Researcher: The target is the Holliday junction resolvase RecU from Inquilinus limosus: MFEDHFTLMGKAAHVHRITDTAEVRGLNKTGFTKEQPSDFIVTENGVMYYAEVKSSSNPTSFPLSQIERGQRSAMIKQTAAGGLYFLFIHCLTKNIWFKVPAGVVLNAPKASLPWSSLNEYQWSIACKT

The starting nanobody, numbered sequentially along its chain, is: QVQLVESGGGLVQAGDSLRLSCAASGRTSRIVFMGWFRQAPGKERERVASIVLREGYKDYADSVKGRFTISRDNAKRTLYLQMNTLKPEDTAVYYCAARDIDNRLYWGQGTQVTVSS

The two are predicted to dock like this:
């Protein structure tokens, strides 16, 4: 579904799903899989970014606890390197999507992001129908 | 809007130290990243050091690791770059940069650092 948005953009976008392949060079002796920085790498209109997809049925806010430790670390490192990272959040109760820059997460004053605080990041997902 | 003003540049001898300062003003509460960049004549601008402000995460270019230290004043939005053991290769215009939560990028006017042999 999320990937379909970029497929419908044709040549204007490219999406790559980061597969949790066992690149054993990255595993410790216990066989634990390395944490992934995000679900996707996207190039959109010549701009490349990491993309993570989240959803929540919480009626008032997105809980930041849904962001995994490796994803938060990747937001920090990508930001420090001058790169881009977006969190795509689906508010299930309102059926609204948001494209949220990592800076909003990193600068959040509380453990959640109120849906009302994300209005300027509202994003329209394209669907096949 | 965010304004950035650099200071502390100058002419020094190889082996000397300098400390650059960058004062940020305006809507600084939304800044998530600050950094120092430099551009030598005929070269592309390169990142020297950066910090993710609330996390305190610092990153350095390999060419300055162990010699330069990025820091900030907790009470004010002032960014510093302590440059020790300066080399002629460090000669450049040094720019302060900031990125806000909407990924808008702001630049200072730059300060010249010249390191003579």
């Amino acid at each position: 579904m999320f990937e379909d948005h970029f497929t419908l953009m044709g040549k204007a976008a490219h999406v790559h799903r980061i597969t949790d392949t066992a690149e054993v060079r990255g595993l410790n002796k216990t066989g634990f899989t390395k944490e992934q920085p995000s679900d996707f790498i996207v190039t959109e209109n010549g701009v490349m970014y990491y993309a993570e997809v989240k959803s929540s049925s919480n009626p008032t806010s997105f809980p930041l606890s849904q962001i995994e430790r490796g994803q938060r670390s990747a937001m920090i490192k990508q930001t420090a390197a001058g790169g881009l990272y977006f969190l795509f959040i689906h508010c299930l109760t309102k059926n609204i999507w948001f494209k949220v820059p990592a800076g909003v997460v990193l600068n959040a004053p509380k453990a959640s992001l109120p849906w009302s605080s994300l209005n300027e990041y509202q994003w329209s997902i394209a669907c096949k129908t | 809007q965010v304004q950035l003003v650099e200071s502390g540049g100058g002419l020094v001898q190889a082996g000397d130290s300098l400390r650059l300062s960058c004062a940020a003003s305006g809507r600084t509460s939304r800044i998530v990243f600050m950094g120092w960049f430099r551009q030598a004549p005929g070269k592309e601008r390169e990142r020297v050091a950066s910090i993710v402000l609330r996390e305190g995460y610092k990153d350095y270019a390999d060419s300055v690791k162990g010699r330069f230290t990025i820091s900030r004043d907790n009470a004010k939005r002032t960014l510093y770059l302590q440059m020790n053991t300066l080399k002629p290769e460090d000669t450049a215009v040094y720019y302060c940069a900031a990125r806000d939560i909407d990924n808008r990028l702001y630049w200072g006017q730059g300060t010249q650092v010249t390191v003579s042999s």

Where does it sit?

Modeller: On the target's helical stretches Ile76 to Ala81 and Gly103 to Asn107, plus nearby Gly82, Gly83, Leu84 and Tyr121. All structures and binding outcomes here are computed, not measured. Each mutant is compared with the baseline, the best design so far.

Researcher: The binder's Ile101, in CDR3, rests on the target's Gly103, Val104 and Asn107. Is Ile101Asn predicted to compromise binding?

Modeller: No, it roughly matches the baseline, which stays. Asn101 keeps the Gly103 and Val104 contacts and hydrogen-bonds to Asn107, perhaps offsetting the lost hydrophobic surface.

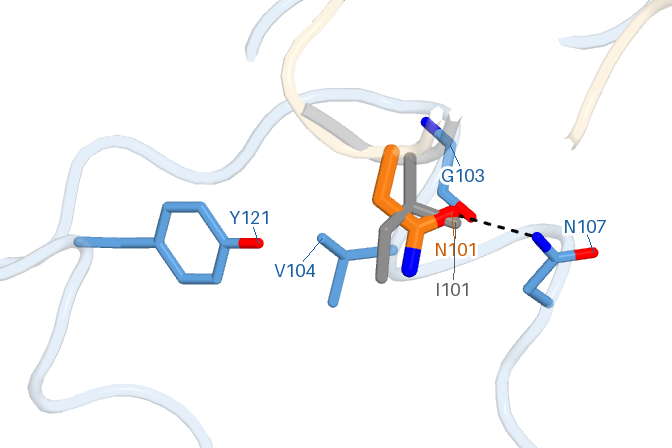
Ile101Asn beside Gly103, Val104 and Asn107, with the old side chain gray, the new one orange and target residues blue. Dashes in these pictures mark polar contacts in a single prediction; the text goes by what most predictions agree on, which may be fewer bonds.

Researcher: CDR2's Glu55 forms a salt bridge with the target's Arg72 and touches Ile76 and Leu106. Tell me plainly whether Glu55Gln should help or harm binding.

Modeller: It's predicted to help, and becomes the baseline. Gln55 loses the salt bridge, keeps both hydrophobic neighbours and hydrogen-bonds to Leu106's backbone. A neutral amide is probably easier to bury there, and it can donate a hydrogen bond where a carboxylate cannot.

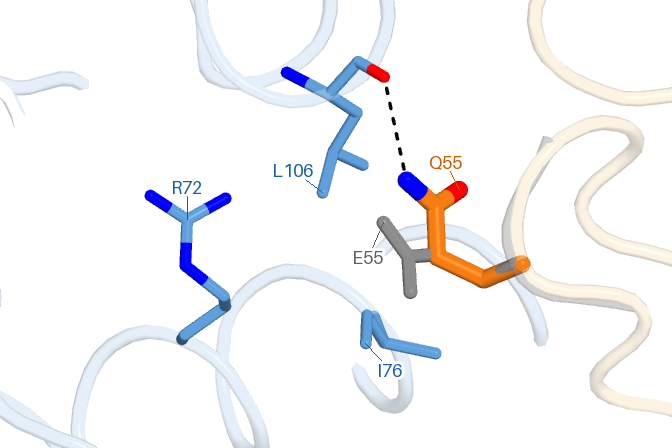
Glu55Gln with the target's Arg72, Ile76 and Leu106.

Researcher: Arg99, in CDR3, hydrogen-bonds to the backbone of the target's Gly82. Would Arg99Ile be a gain or a loss?

Modeller: A large predicted loss, with no reliable placement on the target. Isoleucine's side chain cannot make that hydrogen bond, which may be an anchor.

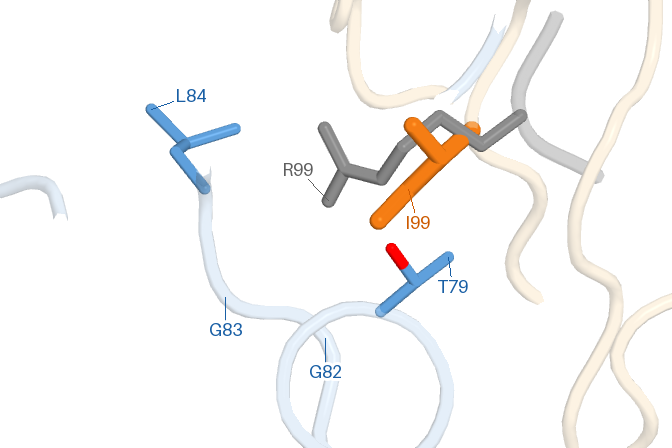
Arg99Ile near the target's Gly82 and Gly83.

Researcher: Can I order Arg99Phe, putting a ring at that Gly82 contact, without worrying about losing binding?

Modeller: No, predicted binding drops sharply, and the pose is uncertain. The ring is flat like arginine's tip, but offers no donor to a backbone carbonyl.

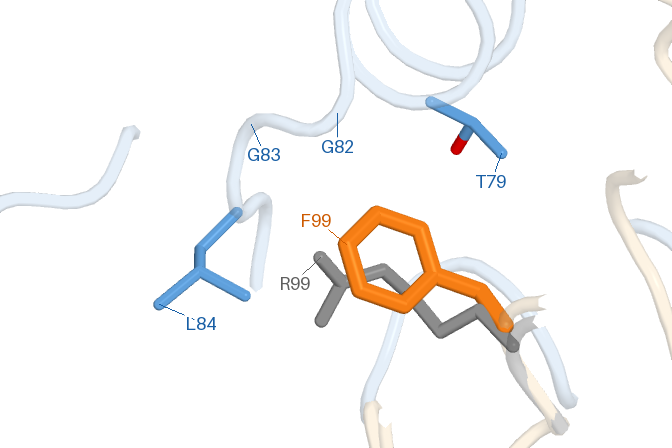
Arg99Phe near the target's Gly82 and Gly83.

Researcher: CDR2's Tyr57 lies against the target's Ile76, Lys77 and Ala80. Would Tyr57Trp bind any differently from the baseline?

Modeller: Yes, far more weakly in the prediction, with no dependable pose. The double ring may be too bulky for this helix face.

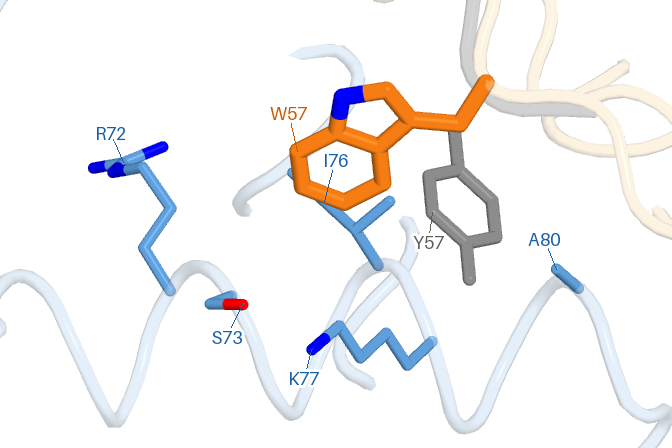
Tyr57Trp laid onto the baseline pose, by Ile76, Lys77 and Ala80.

Researcher: Asp102, in CDR3, hydrogen-bonds to the target's Tyr121 and sits near Glu120, another negative charge. Is binding preserved with Asp102Asn?

Modeller: Preserved and improved, by prediction, so this joins Gln55 in the baseline. Asn102 hydrogen-bonds to both residues and leans on Tyr121. Removing the repulsion while keeping the shape is the likely benefit.

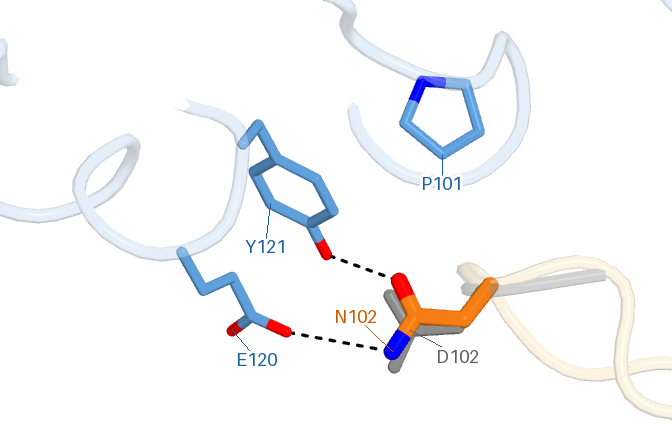
Asp102Asn with the target's Glu120 and Tyr121.

Researcher: On this baseline, Tyr57 still covers Ile76, Lys77 and Ala80. Does Tyr57Trp compromise binding now?

Modeller: Yes, predicted binding falls heavily again, without a credible pose. The change in CDR3 apparently does nothing to accommodate the larger ring.

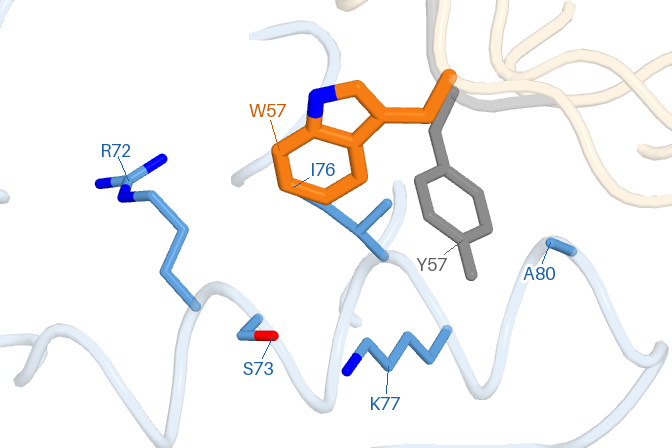
Tyr57Trp overlaid on the updated baseline pose, by Ile76, Lys77 and Ala80.

Researcher: Back to Ile101, against the target's Gly103, Val104 and Asn107. Does Ile101Val help or harm?

Modeller: Neither, really, in the model, so isoleucine stays. Valine reaches the same residues, suggesting the extra carbon adds little. Elsewhere, the binder's Arg30 gains a hydrogen bond to Tyr121.

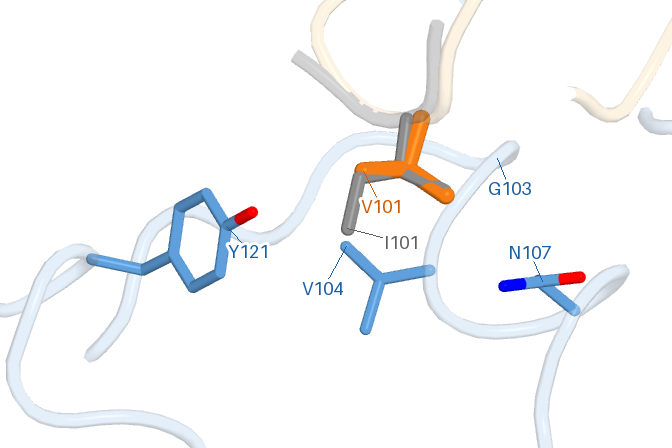
Ile101Val with the target's Gly103, Val104 and Asn107.

Researcher: The binder's Asn103, in CDR3, touches the target's Leu84. Is Asn103Trp a gain or a loss?

Modeller: A large computed loss. Tryptophan still touches Leu84, so the contacts don't explain it. Asparagine's particular shape or polarity may support the loop.

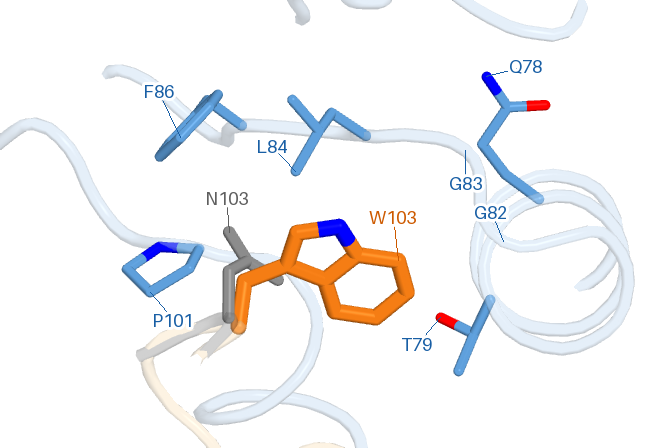
Asn103Trp with the target's Leu84, Phe86 and Pro101.

Researcher: CDR1's Phe33 sits on the target's Thr79 and Ala80. Can I safely order Phe33Ser?

Modeller: Yes, binding is predicted to improve, and Ser33 enters the baseline. It only grazes Thr79, but the binder's Ser50 now nestles against Ala80, and Val32 trades Asn107 for Leu106. Removing the ring may let these neighbours settle better.

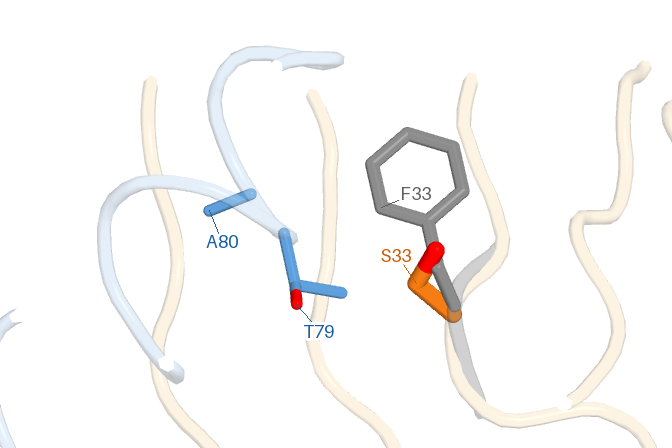
Phe33Ser with the target's Thr79 and Ala80.

Researcher: Val52, in CDR2, contacts the target's Ile76, Thr79 and Ala80. Would Val52Met bind any differently?

Modeller: Essentially no differently, as modelled, so valine stays. Flexible methionine covers the same patch. The binder's Arg47, Arg54 and Arg99 gain hydrogen bonds while Ser50 loses its packing against Ala80, with no apparent net benefit.

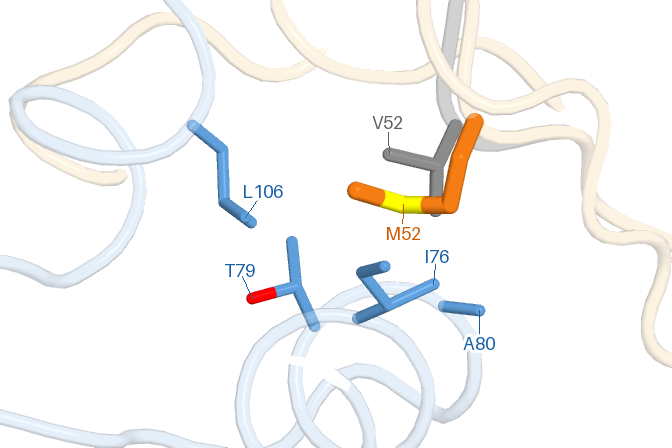
Val52Met with the target's Ile76, Thr79 and Ala80.

Researcher: CDR1's Val32 rests on the target's Gly103 and Leu106. Is binding preserved with Val32Thr?

Modeller: No, it's predicted to be greatly reduced, with no trustworthy pose. Threonine is similar in shape but swaps a methyl for a hydroxyl, probably costly against this nonpolar patch.

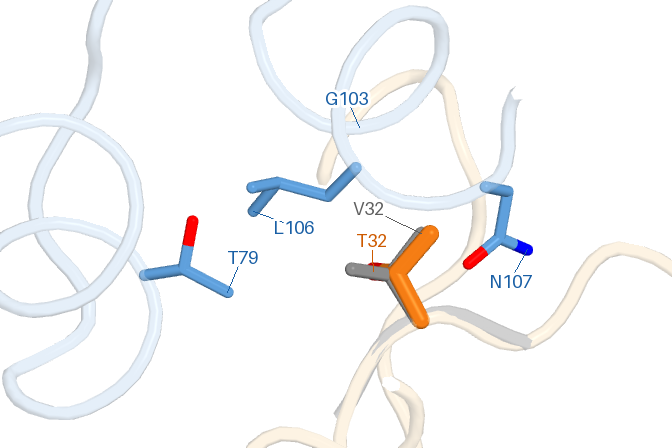
Val32Thr laid onto the baseline pose, by Gly103 and Leu106.

Researcher: Does Tyr57Phe, at the Ile76, Lys77 and Ala80 contact, compromise binding?

Modeller: No, the prediction matches the baseline, which keeps tyrosine. Phenylalanine holds the same contacts, so the ring seems to matter more than the hydroxyl.

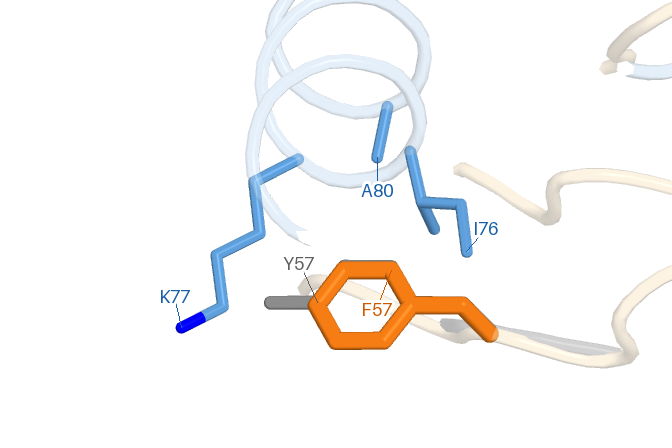
Tyr57Phe with the target's Ile76, Lys77 and Ala80.

Researcher: Should Tyr57Arg help or harm against those same residues?

Modeller: It harms predicted binding greatly, leaving the pose unresolved. Arginine removes the ring and would bring positive charge near Lys77. With the other replacements, this suggests a preference for a single aromatic ring.

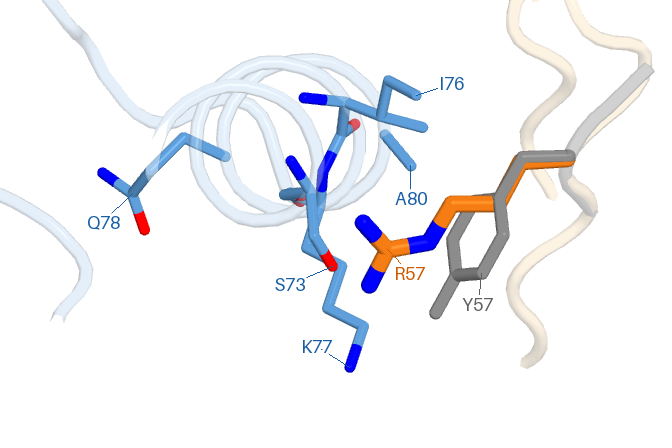
Tyr57Arg laid onto the baseline pose, by Ile76, Lys77 and Ala80.

Researcher: Would Asn103Ser, at the binder's contact with Leu84, be a gain or a loss?

Modeller: A steep predicted loss, with no convincing pose. Since smaller and larger side chains both fare poorly, asparagine may supply a specific fit, though its Leu84 contact alone doesn't show why.

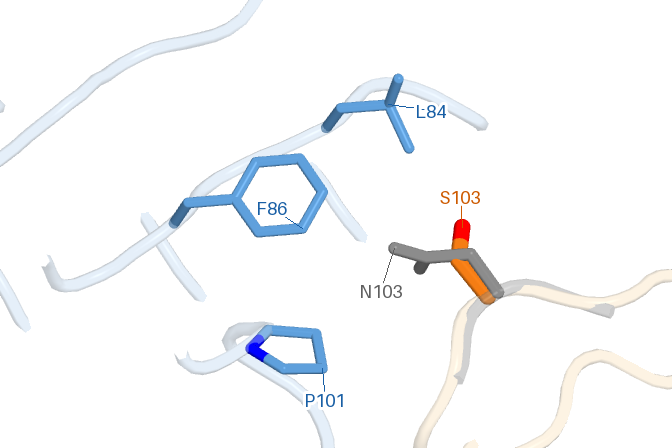
Asn103Ser laid onto the baseline pose, by Leu84, Phe86 and Pro101.

Researcher: With Ser33 in place, Ile101 still meets Gly103, Val104 and Asn107. Can I order Ile101Val without losing binding?

Modeller: Yes, predicted binding holds steady, and the baseline stays. Valine again keeps those contacts, so the position seems tolerant.

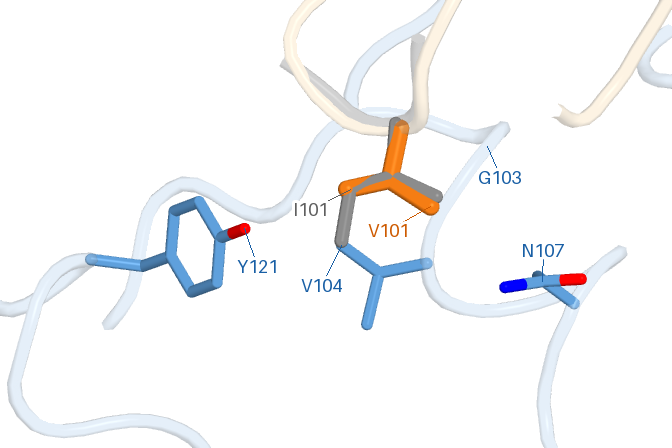
Ile101Val in the Ser33 background, with Gly103, Val104 and Asn107.

Researcher: Arg99 now hydrogen-bonds to the backbones of the target's Gly82 and Gly83 and lies against Gly82. Would Arg99Lys bind any differently?

Modeller: Yes, much more weakly by prediction, with no settled pose. Positive charge alone seems insufficient. Arginine's broad guanidinium group can bridge neighbouring carbonyls, which lysine's single amine probably cannot match here.

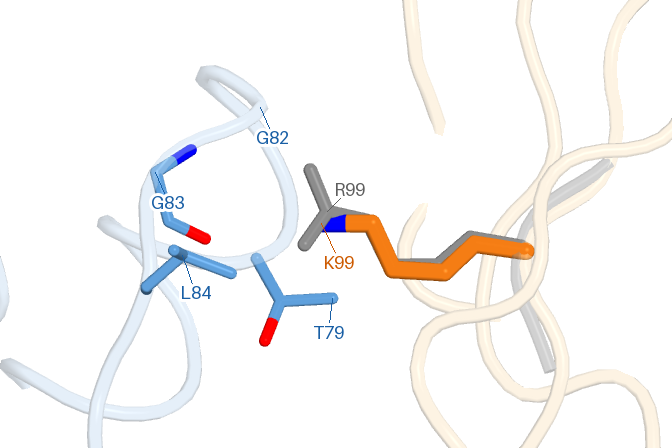
Arg99Lys laid onto the baseline pose, by Gly82 and Gly83.

Researcher: Which design comes out best?

Modeller: The one carrying Phe33Ser, Glu55Gln and Asp102Asn, predicted to bind far better than the start, with a confidently modelled interface: QVQLVESGGGLVQAGDSLRLSCAASGRTSRIVSMGWFRQAPGKERERVASIVLRQGYKDYADSVKGRFTISRDNAKRTLYLQMNTLKPEDTAVYYCAARDINNRLYWGQGTQVTVSS

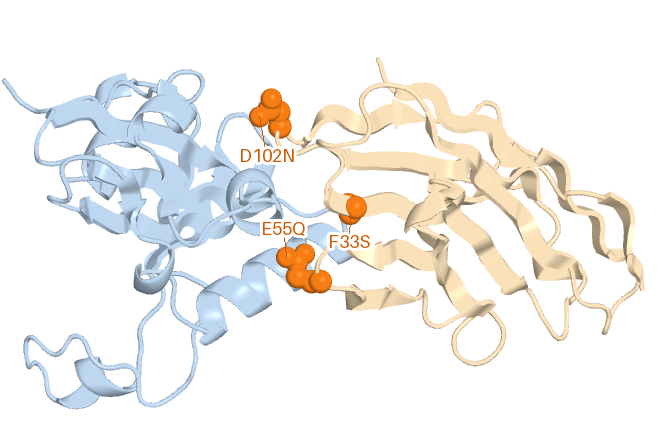
The final complex, target pale blue and binder pale orange, with side chains that differ from the start as orange spheres.

Researcher: So what does this target want from a binder?

Modeller: The predictions favor arginine at binder position 99 for the Gly82 and Gly83 backbone, tyrosine or phenylalanine at 57 over Ile76, Lys77 and Ala80, nonpolar valine at 32 against Gly103 and Leu106, and asparagine at 103 beside Leu84. Ser50 and Arg54 also hydrogen-bond to the target's backbone, though neither is tested by replacement.

They prefer neutral amides to acids at 55, by Leu106, and at 102, by Glu120 and Tyr121, although the final model retains only Asn102's Tyr121 contacts. Small serine beats phenylalanine at 33. Position 52 accepts valine or methionine, and 101 accepts isoleucine, valine or asparagine.

They argue against tryptophan or arginine at 57, threonine at 32, tryptophan or serine at 103, and giving up Arg99, even for lysine.